Side-chain preferences of an antibody Fv modelled on dynein light chain

A histidine on a helix of dynein light chain lay at the centre of the site studied here, with acidic residues along the same helix and a strand and the N-terminal loop nearby. All structures and binding changes described are the predictions of a computational model rather than observations.

The target sequence was: MSERKAVIKNSDMNTDMQEDAVHTAAAATEKYQVEKDIAAFVKKDFDRKYGSTWHCIVGKHFGSYVTHETQNFIYFYLDGRAFLLFKSG

The starting Fv, numbered sequentially along each chain, was: VH: EVKLEESGGGLVQPGGSMKLSCAASGFTFSYRIMNWVRQSPEKGLEWVAEIRSKLYNYAIYYAESVKERFTILRDDSKSSVYLQMNSLRAEDTGIYYCSRMLVLYKENLIIYFNVWGAGTTVTVSS VL: DIQMTQSPTSLSASVGETVTITCRTSENINNYLTWYQQKQGKSPQVLVYNANNLADGVPSRFSGSGSGTQYSLKINSLQPEDFGTYYCQHLYSNPYTFGGGTKLEIK

In silico complex, binder last:
């Protein structure tokens, strides 16, 4: 596969934030293999760029129901993994 | 503030060379796909070259009119994209913009040039 | 290359009027059409992407429509700041060609 594809399923972020999220996830998966470490990388990057407090869940299959700050939510797939990233704090 | 600032334009003889620079600020440059677009009274707006980010394997594309004469380059450590222009012709005269392209996959592909610099003028005069 | 034909080439209208600009393409571009506004001496700015979606921060008086080979940009209740040139562009395939532009002058 010459090009990776991140597919956004639901988001209320502006387009720059959505692009940041998918690229941060890609960078995390290049550096880490364990989903907890991938999630930590993504969460920490968003805390730094957009202020605390962000939460990130990474896995192949999960249900979720969360409360989040407006315009600070994204749910997407990259490399067969789901990424849930949102700000609540 | 999101900003793209081109530089390096000017007057050049046909057959000459010139390197344009575009400095980016206010966003994570290494994540973005960058393009050059030029504008002239004769041809209007014309896409020139594209260089993609790591997510897209740094793929590079050129318009046929500039292929093998122009080289697009990026330096993520300097948040910059460049256009090396060789064997310049009169028809290369115009205002050169760097532009950031958005590519997102949702229900459909979303693709457009969402940020533009102010442009730098290149004049190729014999 | 996909050819993009805009009409009209120029247009004069009064503040408060509604105007429509059209873009026809030489082949189906599957709604990968973008509208830009360029004010004199400035670079283009995105208005509408994927034929009918407003870009972030664009006033709701702008709207895009169309499909296949025919697309339109509509400006409701024209404002003085809407003066400028409007361009369509396809992003369906390389090269990403542009229309010739429509110059909008406010009476």
């Amino acid at each position: 596969m010459s090009e990776r594809k991140a597919v956004i399923k639901n988001s209320d972020m502006n387009t720059d934030m959505q692009e940041d999220a998918v690229h941060t996830a890609a960078a995390a998966t290049e550096k880490y293999q364990v989903e907890k470490d991938i999630a930590a990388f993504v969460k920490k990057d968003f805390d730094r760029k957009y202020g605390s407090t962000w939460h990130c869940i990474v896995g192949k299959h999960f249900g979720s129901y969360v409360t989040h700050e407006t315009q600070n939510f994204i749910y997407f797939y990259l490399d067969g993994r789901a990424f849930l990233l949102f700000k609540s704090g | 503030e999101v900003k793209l600032e081109e530089s390096g334009g000017g007057l050049v003889q046909p057959g000459g060379s010139m390197k344009l620079s575009c400095a980016a600020s206010g966003f994570t440059f290494s994540y973005r796909i960058m393009n050059w677009v030029r504008q002239s009274p004769e041809k209007g707006l014309e896409w020139v070259a594209e260089i993609r980010s790591k997510l897209y394997n740094y793929a590079i594309y050129y318009a046929e009119s500039v292929k093998e004469r122009f080289t697009i380059l990026r330096d993520d450590s300097k948040s910059s994209v460049y256009l090396q222009m060789n064997s310049l012709r009169a028809e290369d005269t115009g205002i050169y913009y760097c532009s950031r392209m958005l590519v997102l996959y949702k229900e459909n592909l979303i693709i457009y040039f969402n940020v533009w610099g102010a442009g730098t003028t290149v004049t190729v005069s014999s | 290359d996909i050819q993009m034909t805009q009409s009209p080439t120029s247009l004069s209208a009064s503040v408060g009027e509604t105007v429509t600009i059209t873009c026809r393409t030489s082949e189906n571009i599957n709604n990968y059409l973008t509208w830009y506004q360029q004010k004199q001496g400035k670079s283009p700015q995105v208005l509408v992407y994927n034929a009918n979606n407003l870009a972030d921060g664009v006033p709701s008086r702008f709207s895009g429509s169309g499909s296949g080979t025919q697309y339109s940009l509509k400006i409701n209740s024209l404002q003085p700041e809407d003066f400028g040139t409007y361009y369509c562009q396809h992003l369906y395939s390389n090269p990403y060609t542009f229309g010739g532009g429509t110059k909008l002058e406010i009476k």

The modelled contacts all came from the heavy-chain loops. CDR-H1 and CDR-H2 met around that histidine, target His23, and CDR-H2 continued towards the N-terminal loop. CDR-H3 lay against the strand at target Ile8 and the start of the helix. Each mutant was made from the current lead, initially the starting Fv, and compared with it.

The substitution of heavy-chain Tyr105 to Leu, in CDR-H3, was predicted to hurt binding. The tyrosine had rested against target Lys5 and Val7 while its backbone hydrogen-bonded to that of Ile8. Leucine keeps that backbone but lacks the flat ring, which may have helped seat the loop on the strand. The mutant could not be placed reliably.

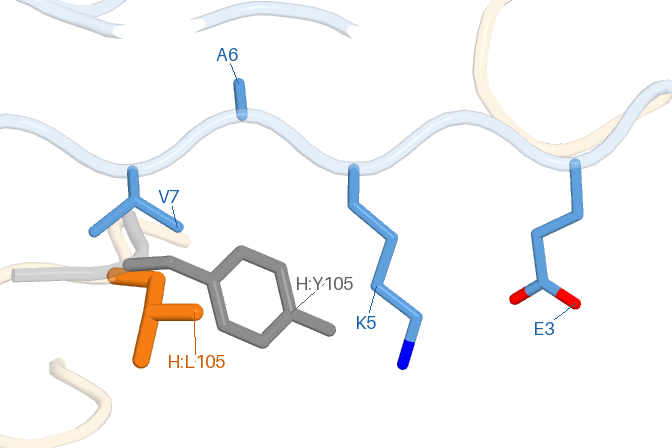
Heavy-chain Tyr105 to Leu beside target Lys5 and Val7, with the old side chain in gray, the new one in orange and target residues in blue. Only one of the repeated predictions is pictured each time, with dashes for its possible hydrogen bonds; the text follows the consensus of the predictions, so the two can differ.

The heavy-chain Tyr105 to Phe mutant was expected to bind less avidly than the current lead. Its pose was also uncertain, although it retained the ring. Aromatic character alone therefore seemed insufficient, but no specific contact of the lost hydroxyl explained the difference. Tyr105 was kept.

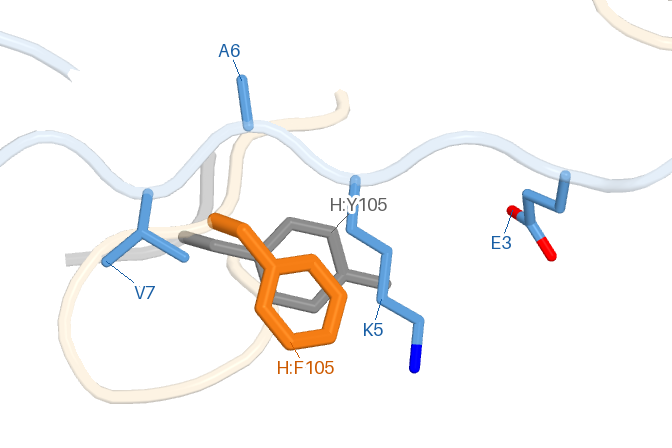
Heavy-chain Tyr105 to Phe beside target Lys5, Ala6 and Val7.

For heavy-chain Tyr31 to Ser, in CDR-H1, the prediction was, in a word, worse. The tyrosine had covered target His23 and Thr24 and made a backbone hydrogen bond to His23. Serine was probably too small to cover this face of the helix, and no dependable pose emerged.

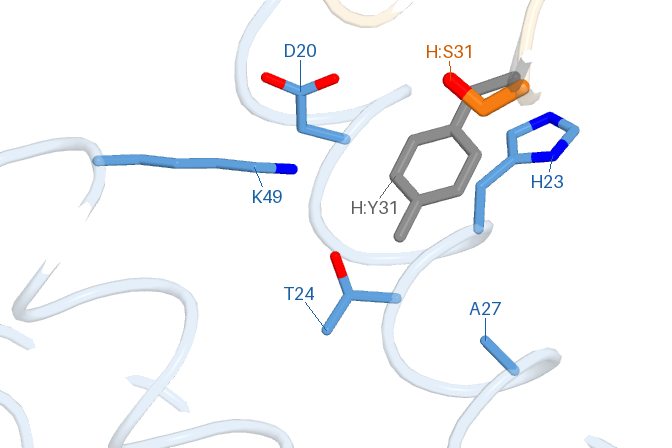
Heavy-chain Tyr31 to Ser near target Asp20, His23 and Thr24.

Heavy-chain Tyr56 to Asn, in CDR-H2, was scored as a probably weaker binder. The ring had lain against target Glu3 in the N-terminal loop. A short amide offers much less surface, which may account for the loss, although the mutant's contacts could not be established.

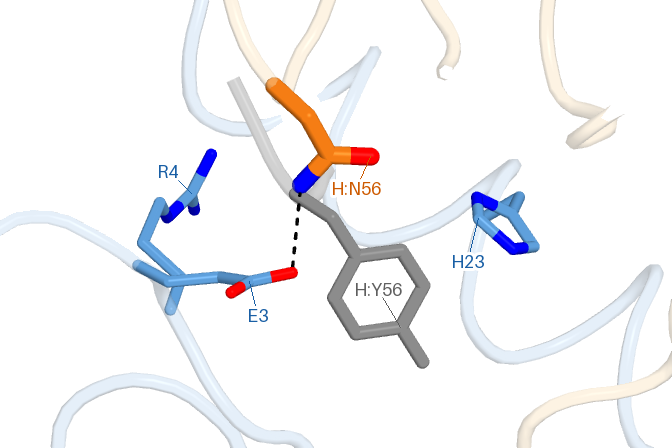
Heavy-chain Tyr56 to Asn near target Glu3, Arg4 and His23.

Changing heavy-chain Tyr31 to Arg was predicted to hurt binding severely, and left the complex without a trustworthy pose. Arginine is large, and its charge might seem to suit nearby target Asp20. Together with the serine result, this suggested that His23 and Thr24 were best covered by a broad, uncharged ring, for which a flexible cation was a poor replacement.

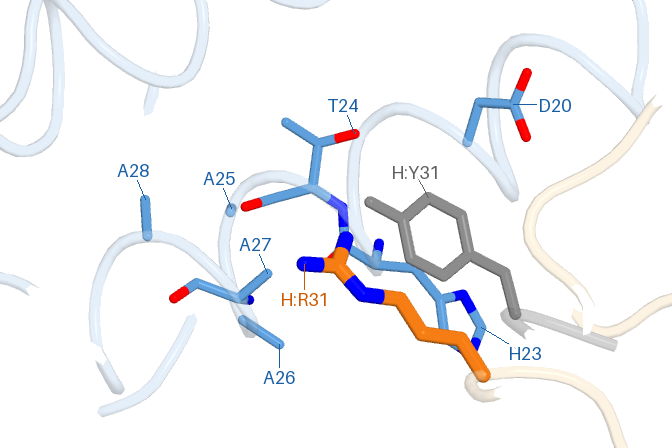
Heavy-chain Tyr31 to Arg, overlaid on the earlier design's pose, near target Asp20, His23 and Thr24.

The heavy-chain Asn57 to Arg mutant, in CDR-H2, was expected to bind more avidly than the current lead. The asparagine had hydrogen-bonded to the backbone of target Ser2. The arginine gave up that bond and sat close to target Arg4, a pairing of like charges that would ordinarily be unfavorable. These contacts did not explain the gain. The mutant became the current lead.

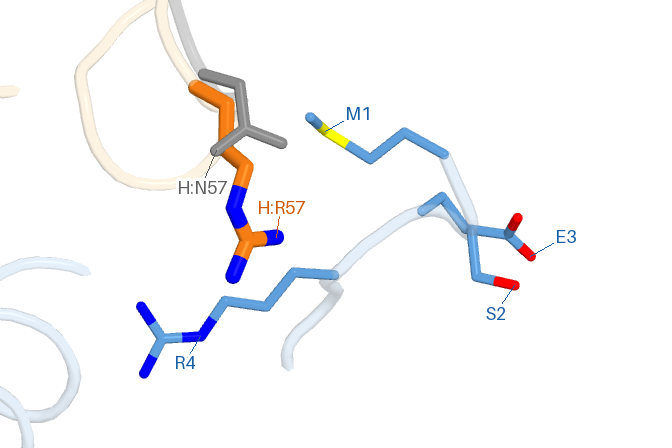
Heavy-chain Asn57 to Arg near target Ser2, Glu3 and Arg4.

The computed verdict on heavy-chain Lys54 to Gln, also in CDR-H2, was better. In the current lead the lysine formed a salt bridge with target Glu30. Glutamine kept a hydrogen bond to Glu30 and added contact with Ala26, while heavy-chain Arg57 now rested against target Arg4. A close-fitting neutral amide apparently served this end of the helix better than a charge pair, perhaps because exposed salt bridges compete with water. Gln54 was carried forward alongside Arg57.

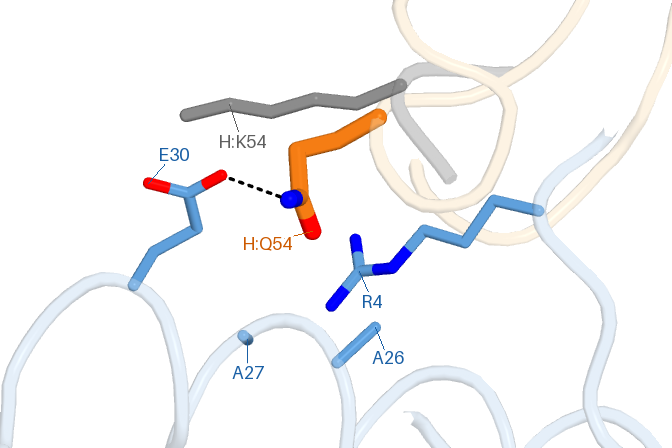
Heavy-chain Lys54 to Gln beside target Ala26, Ala27 and Glu30.

Heavy-chain Gln54 to Trp emerged from the model as probably a much weaker binder, with no reliable placement. The rigid indole may have been too bulky to lie against target Ala26 while still reaching Glu30 with a hydrogen bond. Both lysine and glutamine had offered a slender chain with a polar tip, and Gln54 stayed.

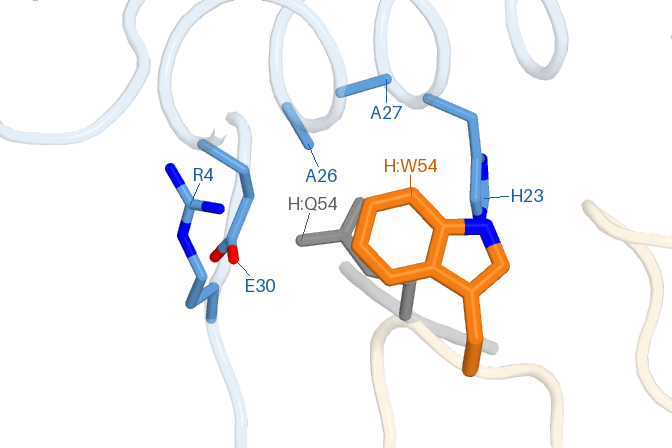
Heavy-chain Gln54 to Trp near target Ala26, Ala27 and Glu30.

The substitution of heavy-chain Arg100 to Lys, in CDR-H3, was computed to hurt binding. Arginine had formed a salt bridge with target Asp16, whereas lysine bridged both Asp16 and Glu19. Elsewhere, heavy-chain Arg57 lost its packing against target Arg4. The extra salt bridge thus brought no net benefit, possibly because of that distant loss or because the planar guanidinium engaged Asp16 better. Arg100 was retained.

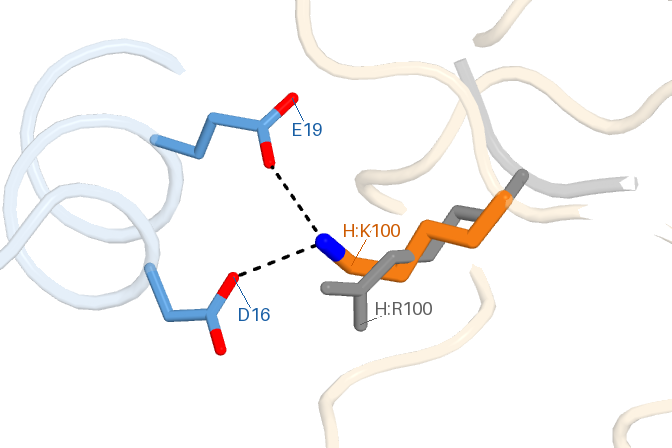
Heavy-chain Arg100 to Lys beside target Asp16 and Glu19.

The heavy-chain Leu104 to Ser mutant was expected to bind far less avidly than the current lead. This CDR-H3 leucine had nestled between target Ile8 on the strand and Thr15, Gln18 and Glu19 on the helix. A small polar side chain would presumably leave that space unfilled, and the model could not settle on a pose.

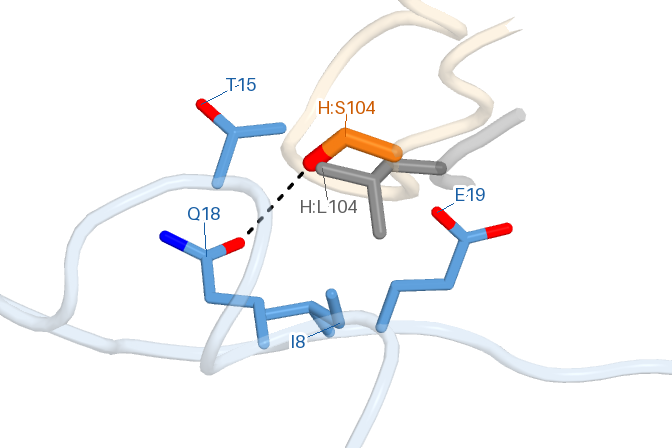
Heavy-chain Leu104 to Ser among target Ile8, Thr15, Gln18 and Glu19.

Heavy-chain Arg100 to Pro was, in short, predicted to be much worse. Proline cannot pair with target Asp16, and its constrained backbone may also have distorted the base of CDR-H3. No secure pose was available to separate these effects, but the penalty exceeded that for lysine, which had preserved the charge.

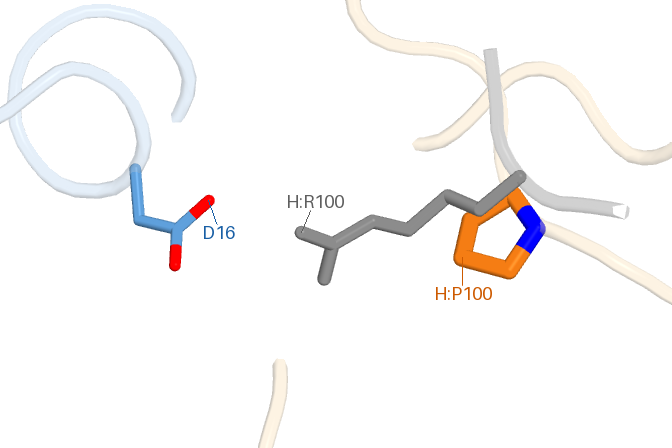
Heavy-chain Arg100 to Pro near target Asp16.

Heavy-chain Tyr56 to Arg was judged by the model to be probably a far weaker binder, and its pose was unresolved. In the current lead the tyrosine only grazed target Arg4 and His23, too little to explain so large an effect. Added positive charge near target Arg4 and heavy-chain Arg57 may have contributed. Since asparagine had also been disfavored, the ring might additionally have supported the shape of CDR-H2.

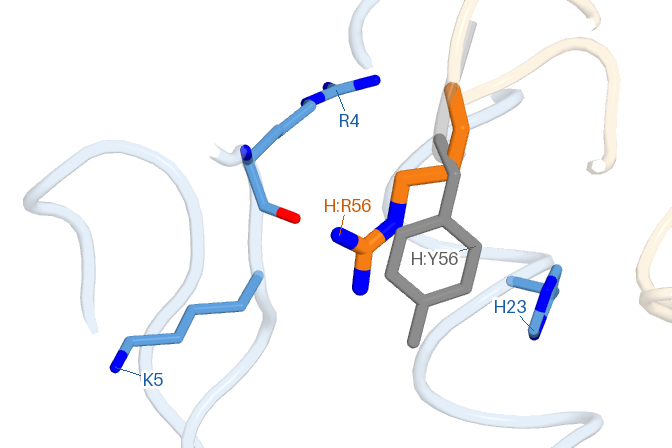
Heavy-chain Tyr56 to Arg, overlaid on the earlier design's pose, near target Arg4, Lys5 and His23.

Changing heavy-chain Leu55 to Val was predicted to hurt binding greatly. The leucine had spanned target Arg4, His23 and Ala26, linking the N-terminal loop with the helix. Valine is also hydrophobic, but it is shorter and branches next to the backbone, so it probably could not reach as far. Its position on the target remained uncertain, and Leu55 was kept.

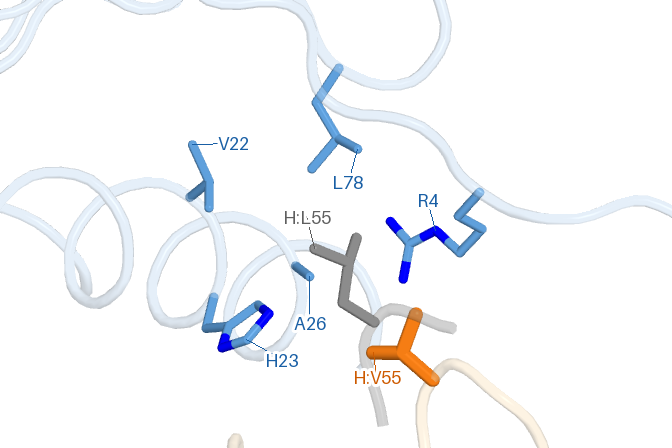
Heavy-chain Leu55 to Val near target Arg4, His23 and Ala26.

The heavy-chain Ser53 to Thr mutant, in CDR-H2, was expected to bind more avidly than the current lead. Serine had hydrogen-bonded to target His23. Threonine preserved that bond and also packed against the histidine, presumably through its extra methyl group. Thr53 joined Gln54 and Arg57 in the current lead.

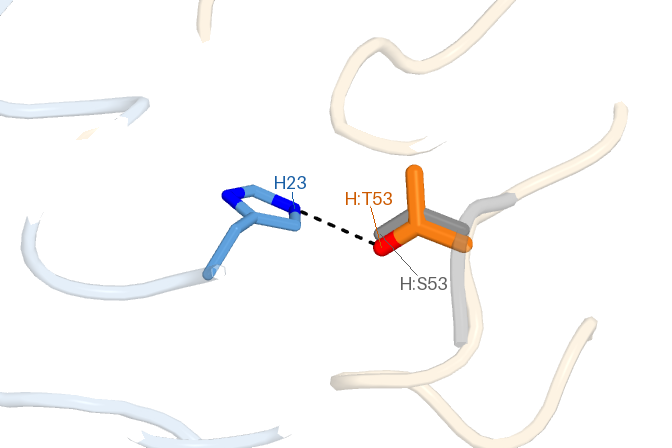
Heavy-chain Ser53 to Thr beside target His23.

For heavy-chain Leu102 to Val, in CDR-H3, the one-word prediction was better. Leucine had touched target Thr15 and Glu19, whereas valine touched only Thr15. At the same time, heavy-chain Arg32 exchanged its salt bridge with target Glu19 for one with Asp16. The smaller side chain may have allowed a more favorable arrangement around these acids. Val102 was adopted.

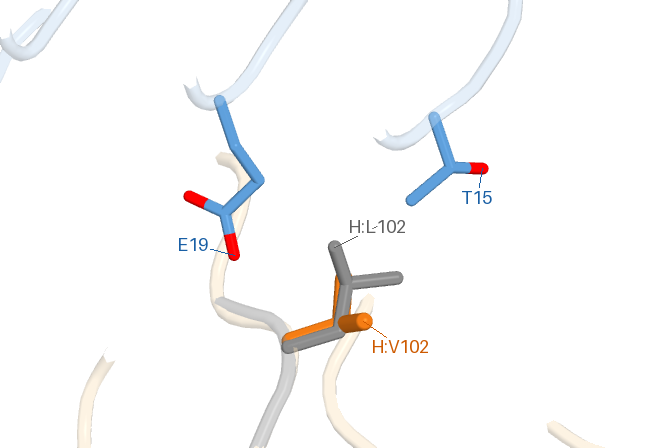
Heavy-chain Leu102 to Val beside target Thr15 and Glu19.

The best design overall combined heavy-chain Ser53 to Thr, Lys54 to Gln, Asn57 to Arg and Leu102 to Val. It was predicted to bind far better than the starting Fv, and its interface was modelled with confidence.

Its sequence was: VH: EVKLEESGGGLVQPGGSMKLSCAASGFTFSYRIMNWVRQSPEKGLEWVAEIRTQLYRYAIYYAESVKERFTILRDDSKSSVYLQMNSLRAEDTGIYYCSRMVVLYKENLIIYFNVWGAGTTVTVSS VL: DIQMTQSPTSLSASVGETVTITCRTSENINNYLTWYQQKQGKSPQVLVYNANNLADGVPSRFSGSGSGTQYSLKINSLQPEDFGTYYCQHLYSNPYTFGGGTKLEIK

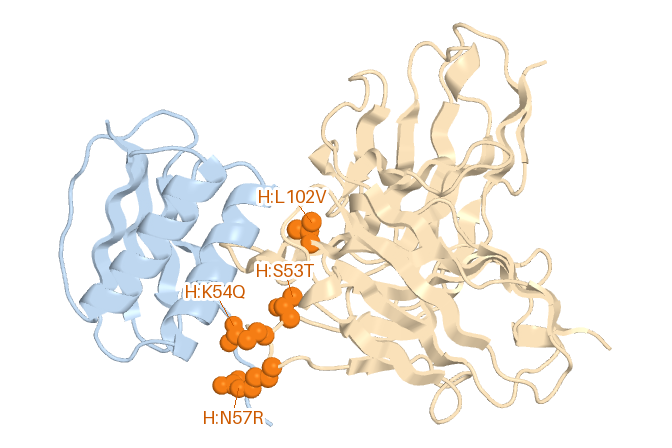
The whole final complex, with the target in pale blue, the Fv in pale orange and the side chains that differ from the start as orange spheres.

Taken together, the predictions favored enclosing target His23 with an aromatic ring at heavy-chain position 31, a threonine hydroxyl and methyl at 53, and a leucine at 55 that also reached target Arg4 and Ala26. Along the strand they favored heavy-chain Leu104, filling the space between target Ile8 and the helix, followed by Tyr105. Target Asp16 and Asp20 were met by the arginines at heavy-chain positions 32 and 100, of which only the latter was varied. Nearby, the compact heavy-chain Val102 suited target Thr15, while the neutral Gln54 suited target Ala26 and Glu30. Heavy-chain Tyr56 and Arg57 were also preferred, for reasons their contacts left unclear.

The predictions disfavored shortening heavy-chain Leu55 or Leu104, replacing the tyrosines at 31, 56 or 105 with any residue tried, placing a bulky ring at 54, and exchanging Arg100 for lysine or, above all, proline. Close fit appeared to be a better guide at this site than the number of salt bridges.